The target was a polymerase nucleotidyl transferase domain-containing protein from the Terrabacteria group.

Target sequence: MAKIQNMKRDEAIAILTTYHESLKGFGVKSLFIFGSVARNEARLDSDVDLLVEFDKPVGLFTFIRLQRYLESILGCSVDLGTPDSVKSYLQDSVFKDVIRAI

Starting nanobody, numbered sequentially rather than by an antibody scheme: QVQLQESGGGLVQAGGSLRLSCAASGRSISDYVMGWYRQAPGKEREFVATIFVGGRTNYADSVKGRFTISRDNAKNTVYLQMNSLKPEDTAVYYCAARDPDGPGPYTDQRAYDYWGQGTQVTVSS

Backbone model:
Amino acid sequence: MAKIQNMKRDEAIAILTTYHESLKGFGVKSLFIFGSVARNEARLDSDVDLLVEFDKPVGLFTFIRLQRYLESILGCSVDLGTPDSVKSYLQDSVFKDVIRAI
Amino acid sequence: QVQLQESGGGLVQAGGSLRLSCAASGRSISDYVMGWYRQAPGKEREFVATIFVGGRTNYADSVKGRFTISRDNAKNTVYLQMNSLKPEDTAVYYCAARDPDGPGPYTDQRAYDYWGQGTQVTVSS
């Protein structure tokens, strides 16, 4: 069974804000939304595109657990990256619409 | 660890309704992705519904529009409201929970670590 509901920008922000303390437990300093959800153009099959900054470096295991946790609180697929991982040819489009959620 | 106990099953005529409850103890259900599964005799357990930590829900196509999963965090209980019941809904219904950061798809029973004992629902024609 696939995700049926379009993810709204304000809904995503509200959920992320509600679970802010749990996200700090993963080491999250800041969390940003970009892409179709940030523009309120998400479709039923859209990922939620997120960029995360950590207080301190985390390992791959923690990164994957965070991505899964984000999927569980949002109820849809998450594409999680870091700001420094955005390829140079994508930086203008990604950061043009980026919105800080935490 | 969370312990789960279903209740509310029984015999009902086609077109009728039942509300199942899944009472949790040991841990808060707000910490888990919760789901309902069902198993008819001679068949594998099949996905029915999920409620995510943030409150969004997902349903099997066969029950969408007829069944509603919900939860009451204060009572530590998950519900399955089943309307417009059909004979093919006859099954043992199981409540399940999984960690929010665990692996596997939410529609895969193998992704759920904690299970109730089940409650029988029988829909007569």
């Amino acid at each position: 069974m696939a995700k049926i509901q379009n993810m709204k920008r304000d809904e995503a922000i509200a959920i992320l804000t509600t679970y802010h303390e749990s996200l700090k437990g993963f080491g999250v300093k800041s969390l940003f939304i970009f892409g179709s959800v940030a523009r309120n153009e998400a479709r039923l099959d859209s990922d939620v595109d997120l960029l995360v900054e950590f207080d301190k470096p985390v390992g791959l295991f923690t990164f994957i657990r965070l991505q899964r946790y984000l999927e569980s609180i949002l109820g849809c697929s998450v594409d999680l990256g870091t700001p420094d991982s955005v390829k140079s040819y994508l930086q203008d489009s990604v950061f043009k619409d980026v919105i800080r959620a935490i | 660890q969370v312990q789960l106990q279903e209740s509310g099953g029984g015999l009902v005529q086609a077109g009728g309704s039942l509300r199942l409850s899944c009472a949790a103890s040991g841990r808060s259900i707000s910490d888990y992705v919760m789901g309902w599964y069902r198993q008819a005799p001679g068949k594998e357990r099949e996905f029915v519904a999920t409620i995510f930590v943030g409150g969004r829900t997902n349903y099997a196509d066969s029950v969408k529009g007829r069944f509603t999963i919900s939860r009451d965090n204060a009572k530590n209980t998950v519900y399955l409201q089943m309307n417009s019941l059909k004979p093919e809904d006859t099954a043992v219904y199981y409540c399940a929970a999984r960690d929010p950061d665990g692996p596997g798809p939410y529609t895969d029973q193998r992704a759920y670590d904690y299970w109730g004992q089940g409650t029988q629902v029988t829909v007569s024609s």

All structures and binding outcomes described here were computed; none was measured experimentally.

## Candidate 1: Serine at 56

The first candidate carried serine in place of Arg56 in the binder's CDR2. The arginine had formed a salt bridge with target Glu11, hydrogen-bonded to the Gln5 backbone and lain against Gln5 and Met7. Relative to the running best, initially the starting design, serine made the nanobody a poorer predicted binder.

No reliable bound arrangement emerged. Serine, short and uncharged, probably could not reach the arginine's partners.

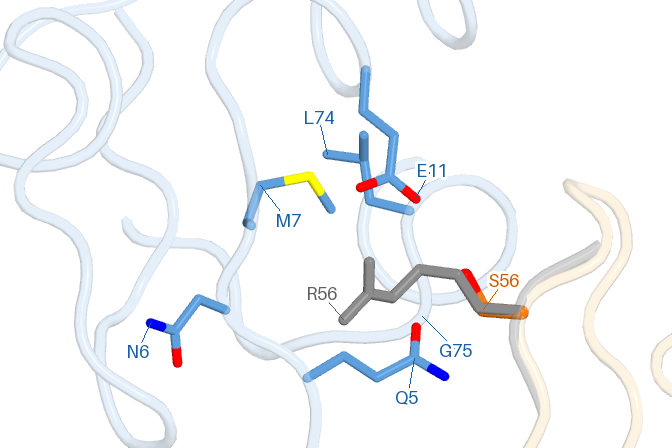
Serine (orange) in place of Arg56 (gray), overlaid on the earlier pose, with target Gln5, Met7 and Glu11 in blue. Here and below, any dashes link polar atoms that lie close in one sampled model; a bond that most other predictions lack is treated as absent in the text.

## Candidate 2: Threonine at 53

Threonine stood in place of Val53, a CDR2 residue that had nestled against target Tyr19, Ser72 and Ile73 while its backbone hydrogen-bonded to Tyr19 and the Ser72 backbone. Calculations indicated that this disfavored complex formation compared with the running best.

The new contacts were uncertain. Threonine closely matches valine in shape, so the likely cost was a hydroxyl set against a largely nonpolar patch.

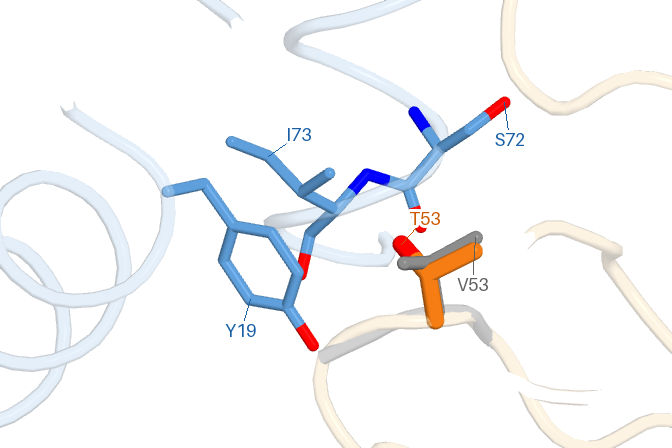
Threonine in place of Val53, overlaid on the earlier pose beside target Tyr19, Ser72 and Ile73.

## Candidate 3: Serine at 58, aspartate at 100

This candidate combined serine in place of Asn58 in CDR2 with aspartate in place of Pro100 in CDR3. Asn58 had made no consistent contact, whereas Pro100 had rested on target Tyr69 and hydrogen-bonded through its backbone to Ser72. In this variant, predicted recognition of the target was poorer than in the running best.

The complex was poorly defined, and this comparison alone could not apportion the loss between the substitutions.

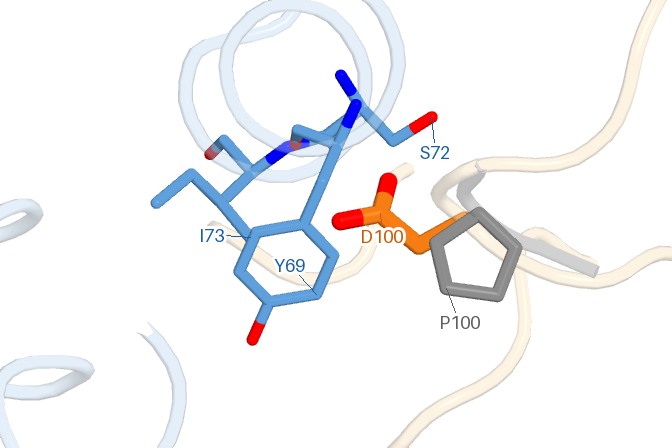
Aspartate in place of Pro100, overlaid on the earlier pose near target Tyr69, Ser72 and Ile73.

## Candidate 4: Glutamine at 52 and 102

Glutamine appeared in place of both Phe52 in CDR2 and Gly102 in CDR3. The phenyl ring had covered target Ser72 and Gly75, while the glycine had only grazed Arg68. For this pair, predicted binding was down from the running best.

The binder could not be placed with confidence. Loss of the flat aromatic surface was a plausible cause, although a stiffer CDR3 could also have contributed.

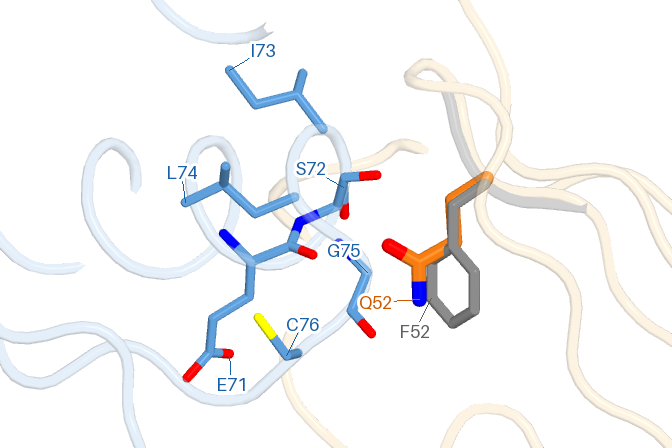
Glutamine in place of Phe52, overlaid on the earlier pose beside target Ser72 and Gly75.

## Candidate 5: Alanine at 54

Alanine in place of Gly54 added a methyl group where the CDR2 backbone had hydrogen-bonded to the backbone of target Ile73. Relative to the running best, this made the nanobody a poorer binder in the calculations.

No dependable contacts could be assigned. Sensitivity to so small an addition suggested either tight space or a backbone turn that glycine adopts more easily than other residues.

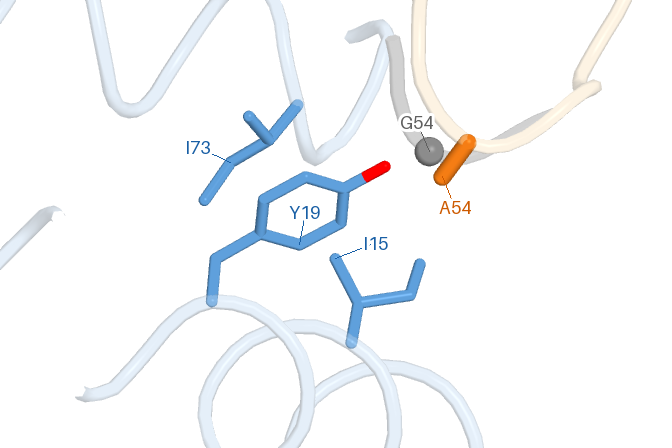
Alanine in place of Gly54, with target Ile15, Tyr19 and Ile73.

## Candidate 6: Lysine at 56

Lysine in place of Arg56 changed the cationic side chain that had engaged target Gln5, Met7 and Glu11. Modelling indicated that complex formation was less favorable than with the running best.

The bound geometry remained unresolved, but positive charge alone appeared insufficient. Arginine's planar guanidinium can donate hydrogen bonds across a wider span than lysine's amine, which may have let it serve Glu11 and the Gln5 backbone together.

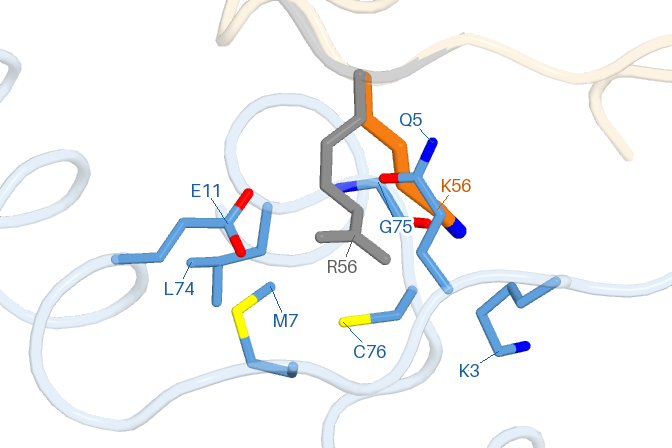
Lysine in place of Arg56, overlaid on the earlier pose near target Gln5, Met7 and Glu11.

## Candidate 7: Serine at 56, threonine at 100

Serine in place of Arg56 was paired with threonine in place of Pro100. The arginine had contacted target Gln5, Met7 and Glu11, and the proline Tyr69 and Ser72. In the double variant, computed recognition fell below that of the running best.

No convincing complex was obtained. Serine at 56 had already been unfavorable alone, so the threonine's own effect remained unknown.

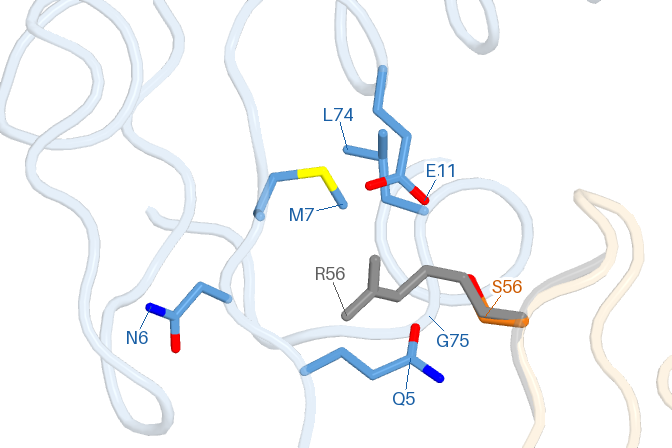
Serine in place of Arg56, overlaid on the earlier pose beside target Gln5, Met7 and Glu11.

## Candidate 8: Serine at 52

Here the only substitution was serine in place of Phe52, whose ring had lain over target Ser72 and Gly75. The prediction was that binding went down against the running best.

Although its contacts were undetermined, this variant isolated position 52. A target glycine leaves its backbone exposed to a flat ring, and serine was probably too small to cover that surface.

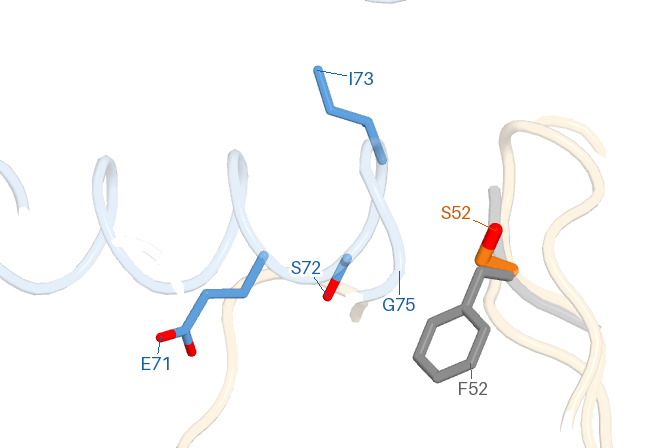
Serine in place of Phe52, overlaid on the earlier pose near target Ser72 and Gly75.

## Candidate 9: Lysine at 54, glutamine at 56

CDR2 received lysine in place of Gly54 and glutamine in place of Arg56. The glycine had bonded to the backbone of target Ile73, and the arginine had reached Gln5, Met7 and Glu11. Relative to the running best, the pair gave a poorer predicted binder.

No trustworthy arrangement was found. Crowding at 54 and loss of the salt bridge at 56 were both plausible, and could not be separated.

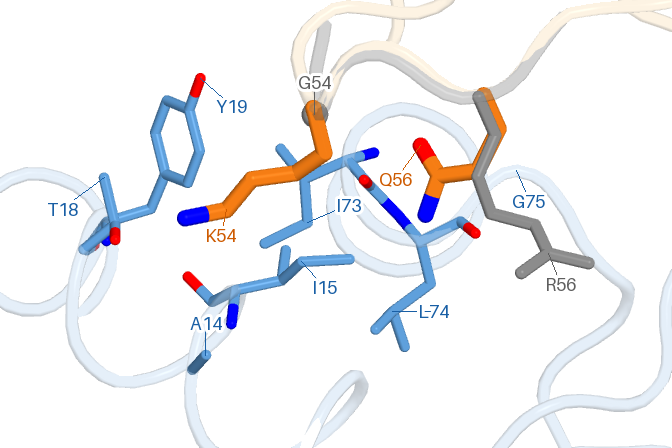
Lysine in place of Gly54 and glutamine in place of Arg56, overlaid on the earlier pose near target Ile15, Tyr19, Ile73 and Leu74.

## Candidate 10: Aspartate at 100

Aspartate in place of Pro100, the neighbor of target Tyr69 and Ser72, was now examined alone. Calculations indicated that it disfavored association relative to the running best.

The interface could not be modelled reliably, but the loss evidently did not require the accompanying change in candidate 3. Proline may have held CDR3 in shape for its backbone hydrogen bond, whereas aspartate would loosen the loop and be costly to desolvate.

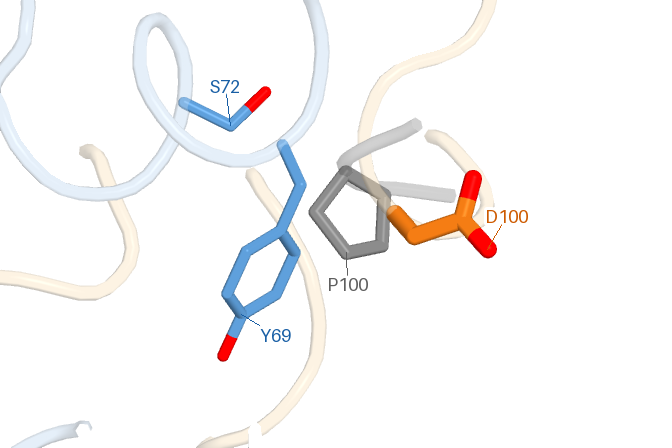
Aspartate in place of Pro100, overlaid on the earlier pose beside target Tyr69 and Ser72.

## Candidate 11: Leucine at 106

Leucine stood in place of Tyr106, a CDR3 residue that had hydrogen-bonded to both the backbone and the side chain of target Ser72. In this variant, recognition was predicted to be poorer than in the running best.

The leucine's position against the target was uncertain. Its side chain cannot form hydrogen bonds, a likely explanation, though loss of the aromatic ring might also have altered the loop.

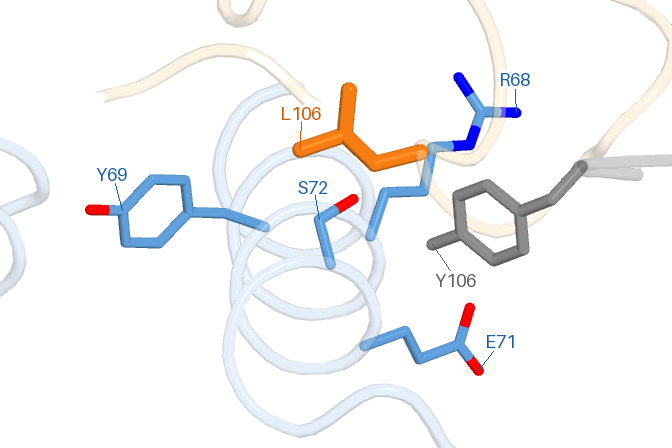
Leucine in place of Tyr106, overlaid on the earlier pose near target Arg68, Glu71 and Ser72.

## Candidate 12: Tyrosine at 54

Tyrosine in place of Gly54 put an aromatic side chain at the binder's backbone link to target Ile73. Computed binding was down compared with the running best.

The calculation settled on no clear binding mode. With alanine and tyrosine each unfavorable alone, the simplest inference was that this position accommodated side chains poorly, whether small or large.

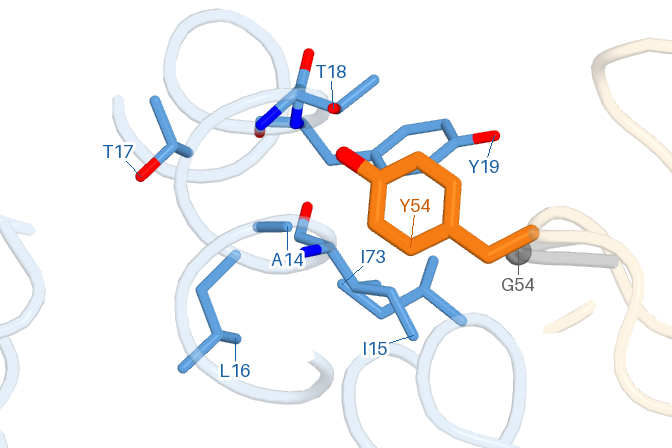
Tyrosine in place of Gly54, overlaid on the earlier pose beside target Ile15, Tyr19 and Ile73.

## Candidate 13: Histidine at 53

This candidate carried histidine in place of Val53, which had fitted against target Tyr19, Ser72 and Ile73. Relative to the running best, still the starting design, histidine was expected to make the nanobody a poorer binder.

Its contacts could not be established. Like threonine, it brought polarity to a mostly nonpolar site, and its ring may also have been the wrong shape.

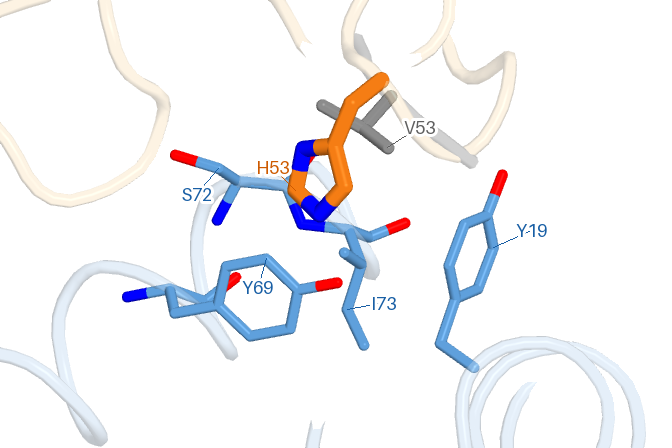
Histidine in place of Val53, overlaid on the earlier pose near target Tyr19, Ser72 and Ile73.

## Candidate 14: Leucine at 101

Leucine was put in place of Asp101 in CDR3, which had touched target Arg65 and Tyr69 and formed a salt bridge with Arg65. Calculations indicated that this favored complex formation, and the candidate replaced the starting design as the running best.

Leucine stayed against both residues, and its backbone hydrogen-bonded to target Arg68. Elsewhere, binder Arg56 gained packing with target Glu11 and Ile15, while binder Pro100 lost its contact with Tyr69 and Tyr106 its bond to the Ser72 side chain. Covering Tyr69 and the aliphatic stem of Arg65 with a nonpolar group was apparently worth more than the ion pair.

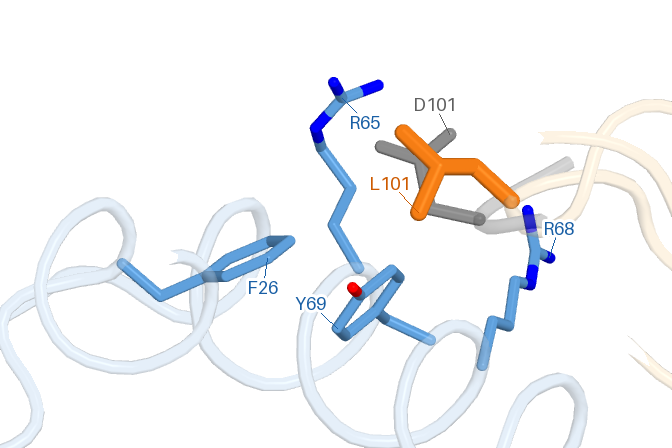
Leucine in place of Asp101, with target Phe26, Arg65, Arg68 and Tyr69.

## Candidate 15: Phenylalanine at 101, serine at 102

Phenylalanine in place of the new Leu101 came together with serine in place of Gly102. The leucine had contacted target Arg65, Arg68 and Tyr69; the glycine had merely brushed Arg68. In this variant, predicted recognition improved over the running best, and both substitutions were carried forward.

Phe101 preserved the leucine's contacts and also reached target Phe26, while binder Asn58 came to rest on target Ile4. Ser102 remained marginal to the interface. The added aromatic packing offered a plausible explanation, but neither substitution was tested alone.

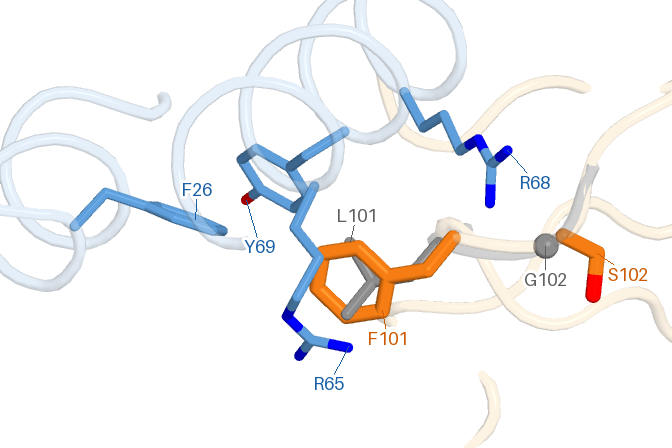
Phenylalanine in place of Leu101 and serine in place of Gly102, with target Phe26, Arg65, Arg68 and Tyr69.

## Candidate 16: Glutamate at 101

Glutamate stood in place of Phe101, which had sat among target Phe26, Arg65 and Tyr69 with its backbone bonded to Arg68. Predicted binding was down, and the running best kept its phenylalanine.

Glutamate still touched Phe26 and Arg65 and formed a salt bridge with the latter, but lost the Tyr69 packing and the Arg68 bond. Binder Pro100 regained contact with Tyr69, and binder Arg56 parted from target Ile15. As with aspartate, charge pairing seemed a poor exchange for nonpolar surface.

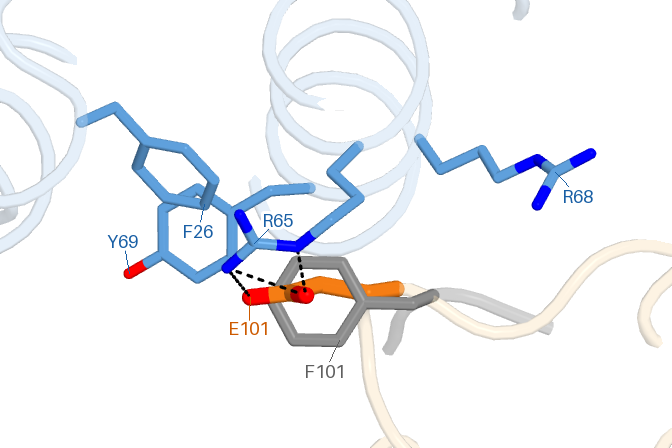
Glutamate in place of Phe101, with target Phe26, Arg65, Arg68 and Tyr69.

## Candidate 17: Isoleucine at 53

Isoleucine in place of Val53 lengthened the side chain that had met target Tyr19, Ser72 and Ile73. Relative to the running best, it made the nanobody a better predicted binder, and it was retained.

The packing partners and backbone hydrogen bonds were unchanged, so the contacts did not explain the gain. The extra carbon may have filled the site more completely without the polarity of threonine or histidine.

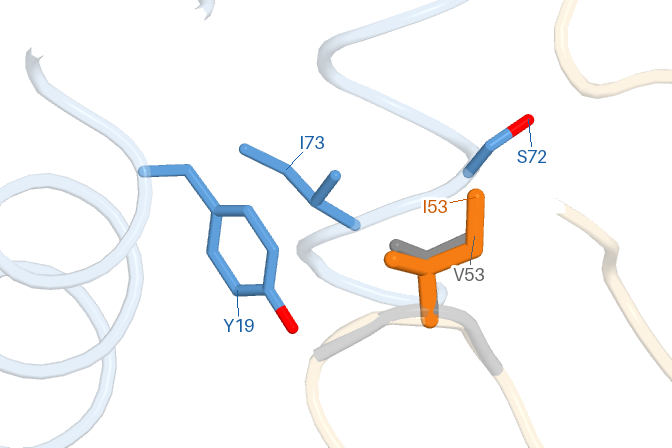
Isoleucine in place of Val53, with target Tyr19, Ser72 and Ile73.

## The overall best

Candidate 17 was the best of the series, differing from the start by Ile53, Phe101 and Ser102. It ranked far above the starting design in predicted binding, with moderate confidence in the modelled interface.

Its sequence: QVQLQESGGGLVQAGGSLRLSCAASGRSISDYVMGWYRQAPGKEREFVATIFIGGRTNYADSVKGRFTISRDNAKNTVYLQMNSLKPEDTAVYYCAARDPFSPGPYTDQRAYDYWGQGTQVTVSS

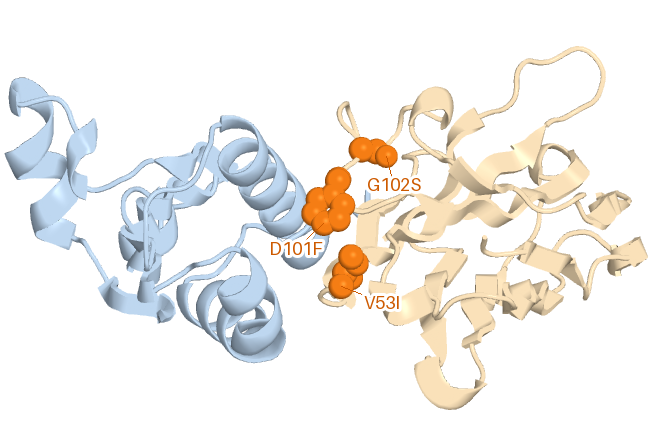
The whole final complex, with the target pale blue, the binder pale orange and the side chains that differ from the start as orange spheres.

## What the predictions favored

The modelled interface rested mainly on CDR2 and CDR3 meeting the target's helical stretch from Arg65 to Leu74 and its neighbors. The predictions favored hydrophobic side chains at two binder positions: isoleucine at 53, against target Tyr19 and Ile73, and leucine or phenylalanine at 101, against Arg65 and Tyr69. Phenylalanine, which also reached Phe26, ranked highest in combination with Ser102.

Around these, they favored keeping the binder's aromatic Phe52 over target Gly75, Gly54 at the backbone link to Ile73, Arg56 against Glu11 and the N-terminal loop, and Pro100 beside Ser72. Tyrosine was preferred to leucine at 106 in the starting design, although it was not among the final contacts.

The choices they argued against were serine at 52, polar residues at 53, a side chain at 54, serine or even lysine at 56, aspartate at 100, and an acidic residue at 101, despite the salt bridge available there with target Arg65.